# Tuning a nanobody against a Pseudomonas fimbrial assembly protein

The target is a fimbrial assembly protein from Pseudomonas, possibly just one domain of it: MIKHCAAVALTVMTVLTGSLTWAAREEHTFEVSVAIPTLAFYVIPAESDWIHRPQRLNWNLSNSTLSSVRKNFDVRHDTSAIEARLEAAPFLSNGTPGDDIALRVSFNGVELSPDIAPRQVLSAQDAAVGKRVMLQIEPVKPDGGYRPGDYSGNVLLLFSARAPGE

The starting binder is a nanobody: QVQLQESGGGLVQPGGSLRLSCAASGSTSSIDAMGWYRQVPGKERELVATIFGDIIAIFADSARGRFTISRGNAKNTVYLQMNNLKPEDTAVYYCWSLSLSRGFPQTWGQGTQVTVSS

Residues are numbered sequentially along each chain, without a special antibody scheme. The structures and binding effects below may be plausible, but all are computed and none has been measured.

The site is largely hydrophobic. It includes target strand segments F41 to P45 and L157 to A161, with F73 nearby and loop residues such as P37, S48, W50, I51 and H52 around them. The nanobody's CDR2 runs alongside the second segment like an extra β-strand, with binder I55, A57 and F59 making backbone hydrogen bonds to target L157 and F159. CDR3 contributes L100 and F104, and CDR1 a hydrogen bond from D32.

Each mutant is built on the incumbent, the best design so far, and compared with it.

## 1. F59→L

Changing binder F59 to leucine is computed to be unfavorable. In the starting design, this CDR2 phenylalanine rests against target L158 while its backbone hydrogen-bonds to target F159. Leucine keeps the hydrogen bond but loses the contact with L158. Both side chains are hydrophobic, so the difference probably lies in the reach and broad face of the ring. F59 stays.

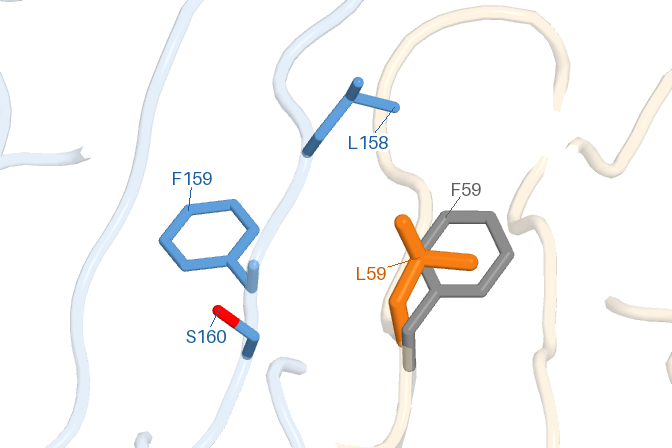
F59→L beside target L158, F159 and S160, with the old side chain in gray, the new one in orange and target residues in blue. The close-ups each come from a single predicted structure, whose polar contacts are dashed; the description keeps to bonds found in a majority of the models.

## 2. I56→M

Methionine at binder position 56 brings a large predicted loss. I56 sits in the middle of the CDR2 strand, nestled among target V43, F73, L157 and F159. With methionine, the complex can no longer be modelled reliably, so there are no new contacts to inspect. Isoleucine is compact, branched at its β-carbon and well suited to strands, and a longer, more flexible side chain may fit this hydrophobic cluster poorly. The incumbent stands.

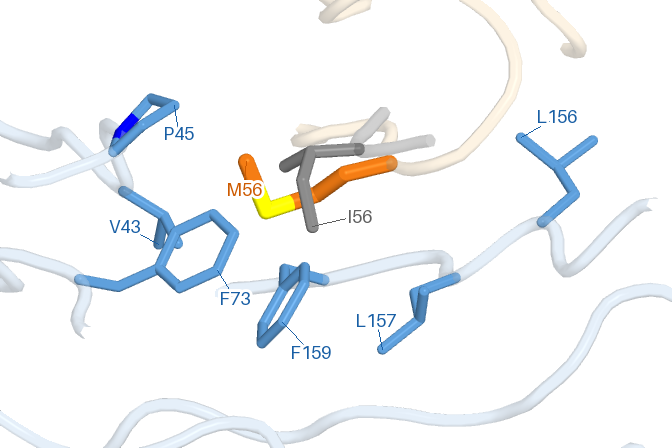
I56→M among target V43, P45, F73, L157 and F159.

## 3. I55→Y + I56→T

With I55→Y + I56→T, the modelled interaction gets much weaker, and no dependable binding arrangement emerges. Binder I55 normally touches target W50 and I51, next to the cluster that holds binder I56. Tyrosine adds a bulky ring at the first position. Threonine keeps the β-branch at the second, but is smaller and brings a hydroxyl into oily surroundings. Either change could be responsible, and neither is kept.

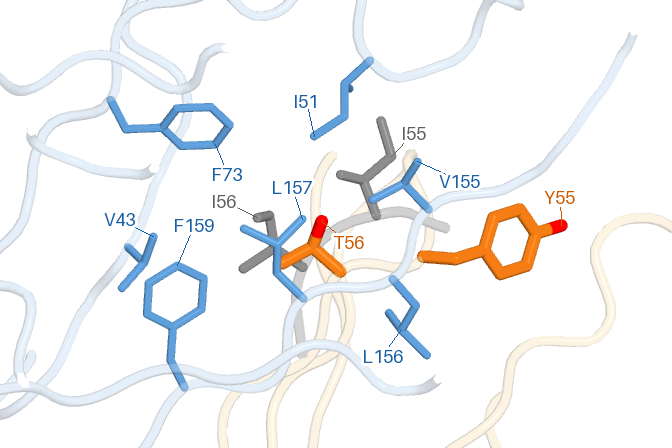
I55→Y + I56→T laid onto the incumbent's pose, near target V43, I51, F73, L157 and F159.

## 4. F52→L + I56→P

The pair F52→L + I56→P is predicted to be very harmful. In the incumbent, CDR2 residue F52 lies against target I44 and P45, and I56 fills its hydrophobic niche. The mutant has no trustworthy placement on the target. Proline is a natural suspect, since it lacks a backbone NH and tends to distort strands, but this mutant alone cannot separate the two changes. Both are dropped.

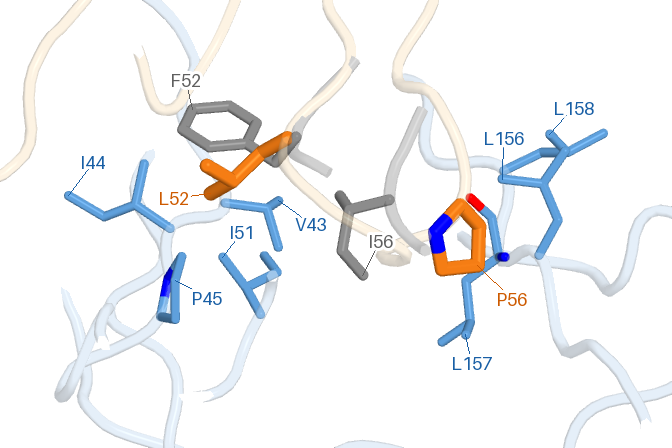
F52→L + I56→P laid onto the incumbent's pose, near target V43, I44, P45 and L157.

## 5. T28→V + I55→L

Together, T28→V + I55→L give a predicted gain. Binder position 28, in CDR1, makes no consistent contact with the target as either residue. At binder position 55, isoleucine touched target W50 and I51. Leucine meets W50, L135, V155 and L157 in this model, and preserves the backbone hydrogen bond to L157.

Leucine branches one carbon farther from the backbone, which may let it reach more of this hydrophobic patch. That makes it the likelier contributor, although the changes are not tested separately. Both go into the new incumbent.

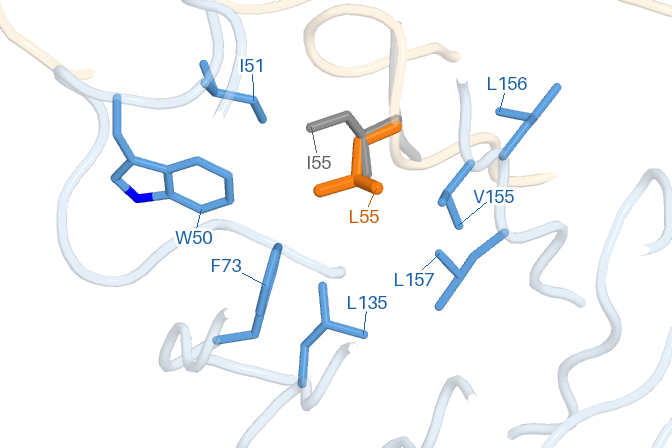
I55→L among target W50, I51, L135, V155 and L157.

## 6. F52→W

Enlarging binder F52 to tryptophan is predicted to be harmless, with no clear benefit. The phenylalanine touches target I44 in the current model, and tryptophan touches both I44 and P45. There appears to be room for the larger ring, but covering more of the target does not improve the outcome. The incumbent keeps F52.

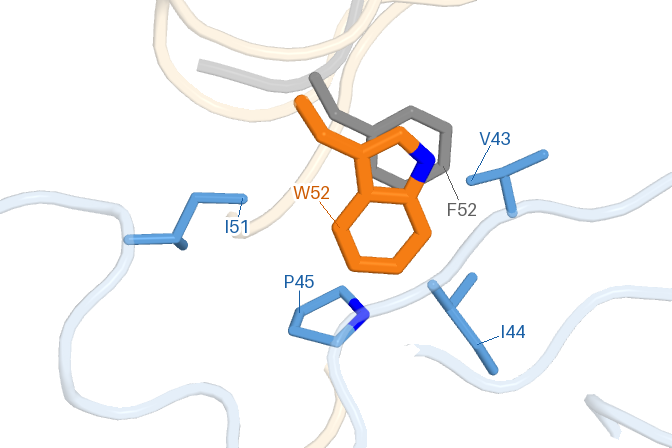
F52→W next to target V43, I44, P45 and I51.

## 7. A57→L + S101→Y

A large predicted loss follows from A57→L + S101→Y. Binder A57 is central to the strand pairing, with backbone hydrogen bonds to target L157 and F159, while S101 in CDR3 has no lasting contact with the target. The mutant yields no reliable complex. Leucine might crowd the paired strands, or tyrosine might disturb CDR3, and there are no contacts to decide between these ideas. Neither change is carried forward.

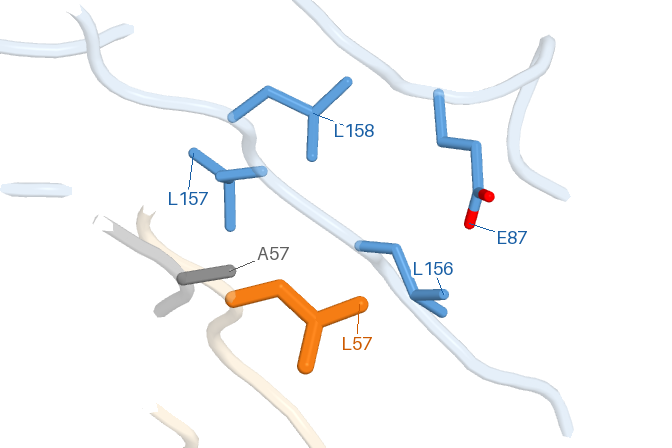
A57→L near target E87, L156, L157 and L158.

## 8. D32→W

D32→W is computed to be strongly unfavorable. The CDR1 aspartate hydrogen-bonds to target H52. Tryptophan gives that up, bonding instead to the backbone of target V43 and pressing against P45, I51 and F73.

The effects spread. Binder L55 picks up target F73, and binder L98 and Q106 reach target L39. Meanwhile, binder F52 loses target I44, binder L55 loses target V155, and binder I56 loses target V43. The big ring seems to gain its contacts by unsettling the CDR2 fit, at the further cost of a polar partnership. D32 stays.

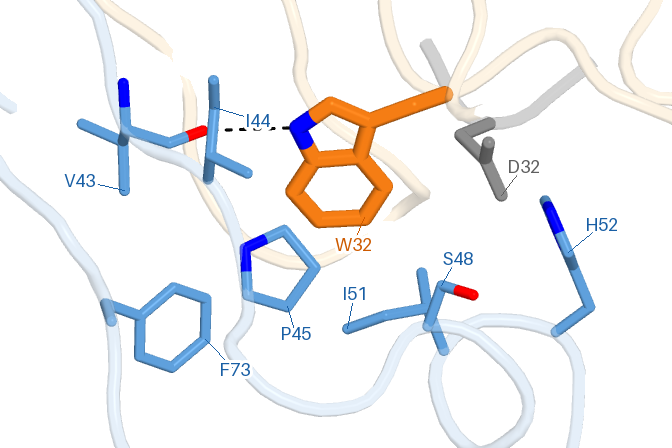
D32→W among target V43, P45, I51, H52 and F73.

## 9. I58→L

The modelled interaction gets stronger with I58→L. Isoleucine at this CDR2 position lies along target F41, Y42 and V43. Leucine keeps all of these and adds target F159. The two side chains are isomers, so the advantage is probably one of shape, with leucine's tip better placed to bridge the two target strands. This mutant becomes the incumbent.

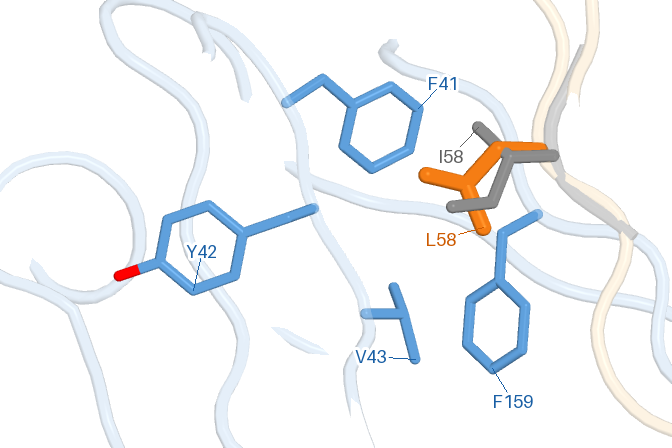
I58→L against target F41, Y42, V43 and F159.

## 10. L58→F

Taking the same position on to phenylalanine, L58→F, is predicted to be very harmful. Binder L58 fits against target F41, Y42, V43 and F159, whereas the mutant cannot be placed with any certainty. Aromatic neighbors do not guarantee room for another ring. This space seems to accept isoleucine, prefer leucine and be too tight for something larger and more rigid. L58 is retained.

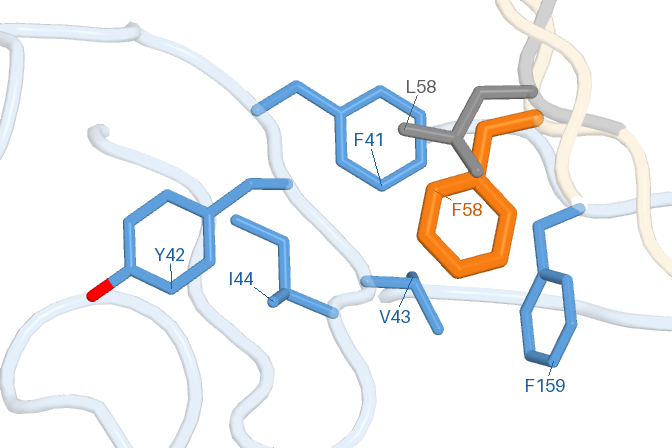
L58→F laid onto the incumbent's pose, near target F41, Y42, V43 and F159.

## 11. F52→L

On its own, F52→L is computed to be favorable. In the incumbent, binder F52 touches target I44, P45 and I51. Leucine retains only P45, but CDR3 gains contacts, with binder L100 meeting target S48 and binder F104 meeting target A35.

Losing the ring may let CDR3 settle more closely, though the contacts do not establish this, and tryptophan here was no worse than phenylalanine. The result also points toward proline as the problem in mutant 4, with the caveat that the background has since changed. L52 joins the incumbent.

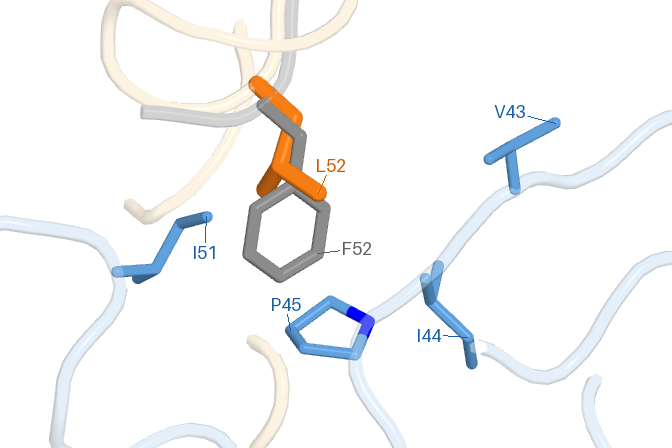
F52→L beside target V43, I44, P45 and I51.

## 12. D54→V

D54→V leaves the modelled interaction essentially unchanged. This CDR2 position only grazes target V155 and L156, whether it holds aspartate or valine. Elsewhere, binder L52 picks up target I51, to no evident effect. Trading a charge for a hydrophobic group probably achieves little when the side chain has so little to lean on. The incumbent keeps D54.

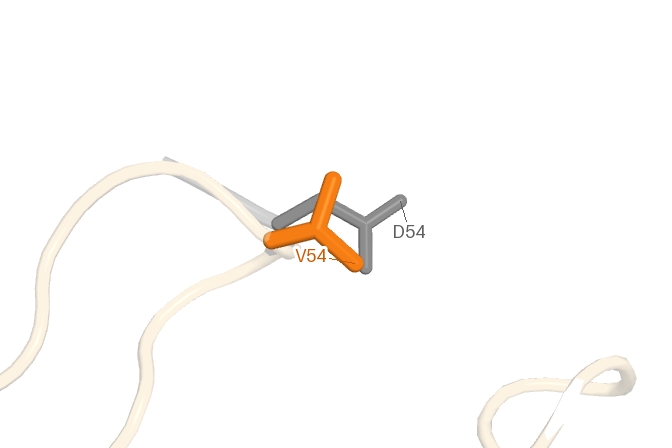
D54→V, with no target residue close enough to be drawn.

## 13. L100→G

Removing a CDR3 side chain with L100→G produces a large predicted loss. Binder L100 covers target I44, P45 and S48, while glycine merely brushes S48. Binder F104 also comes away from target A35 and P37, and a new contact between binder L52 and target I51 does not compensate. The leucine appears both to bury hydrophobic surface and to steady its loop, which glycine would leave more flexible. L100 stays.

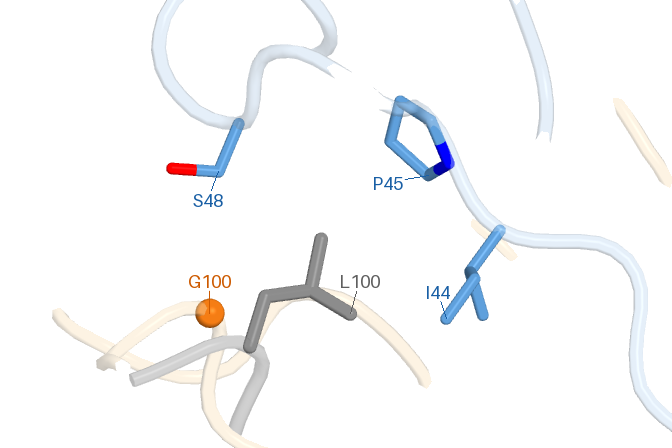
L100→G facing target I44, P45 and S48.

## 14. L100→Q

With L100→Q, the modelled interaction becomes far weaker. Glutamine reaches target S48 but loses leucine's contacts with I44 and P45. The backbone of binder I31 gains a hydrogen bond to target H52, and binder L52 touches target I51, yet neither makes up the difference. Glutamine is roughly leucine's size, so taken with the glycine result, this suggests that the position needs hydrophobic character as well as bulk. The incumbent is unchanged.

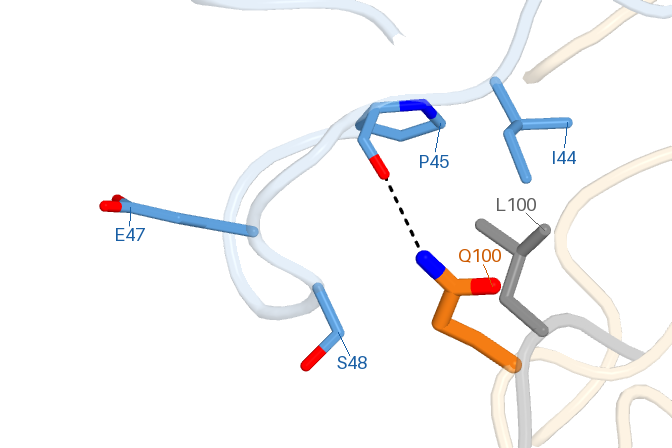
L100→Q facing target I44, P45, E47 and S48.

## 15. L55→I + A57→M

The combination L55→I + A57→M is computed to be unfavorable. In the incumbent's current model, binder L55 touches target W50, I51, V155 and L157. Isoleucine keeps only W50 among these side-chain contacts. Methionine at binder position 57 adds contacts with target L156 and L158, and the backbone hydrogen bonds at both positions survive.

Position 57 can therefore hold something larger than alanine without breaking the modelled pairing. The thinner contact at 55 could explain the loss, in line with mutant 5, but methionine's own effect is unknown. Neither change is kept.

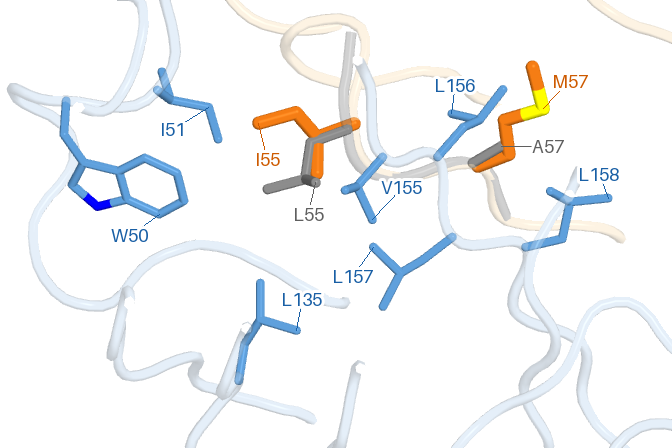
L55→I + A57→M near target W50, I51, V155, L156, L157 and L158.

## The resulting design

The best design is mutant 11, which carries T28→V + F52→L + I55→L + I58→L: QVQLQESGGGLVQPGGSLRLSCAASGSVSSIDAMGWYRQVPGKERELVATILGDLIALFADSARGRFTISRGNAKNTVYLQMNNLKPEDTAVYYCWSLSLSRGFPQTWGQGTQVTVSS

Its predicted binding is far better than that of the starting nanobody, and its interface is modelled with confidence.

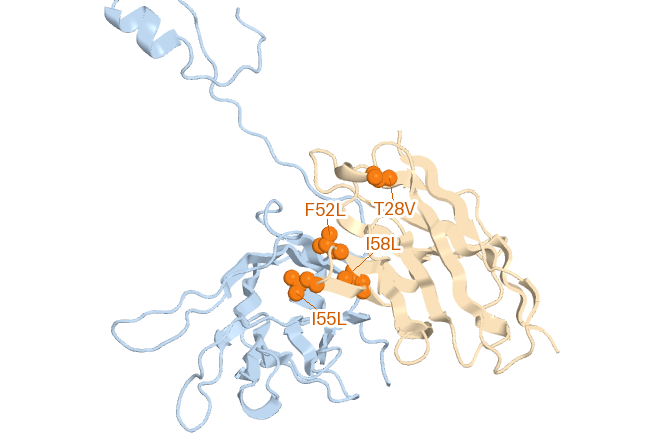
The whole final complex, with the target in pale blue, the binder in pale orange and side chains that differ from the start as orange spheres.

## What this target wants

The predictions favor a CDR2 strand paired with target L157 and F159 through the backbone of binder positions 55, 57 and 59, and lined with closely fitting hydrophobic side chains. Isoleucine at 56 serves the cluster around target V43, F73 and F159, and every mutant that replaces it fares badly. Leucine at 58 suits target F41 to V43 and F159, and phenylalanine at 59 covers target L158. Leucine is also preferred at 52 and probably at 55, while alanine remains the best-supported choice at 57.

Beyond that strand, the models favor a hydrophobic leucine at binder position 100 over target I44 and P45, and D32 as a partner for target H52. In the final model, binder F104 lies along target A35 to P37 and I44, binder W96 and L98 meet target L39, and binder R102 hydrogen-bonds to target S33, though none of these positions is varied.

The changes to avoid, on these predictions, are large rings at binder positions 32 and 58, replacing I56, trimming F59 to leucine, and making position 100 tiny or polar. Extra bulk at 52 and extra hydrophobicity at 54 offer no expected benefit. The predicted gains come from modest adjustments of shape that leave the backbone pairing intact.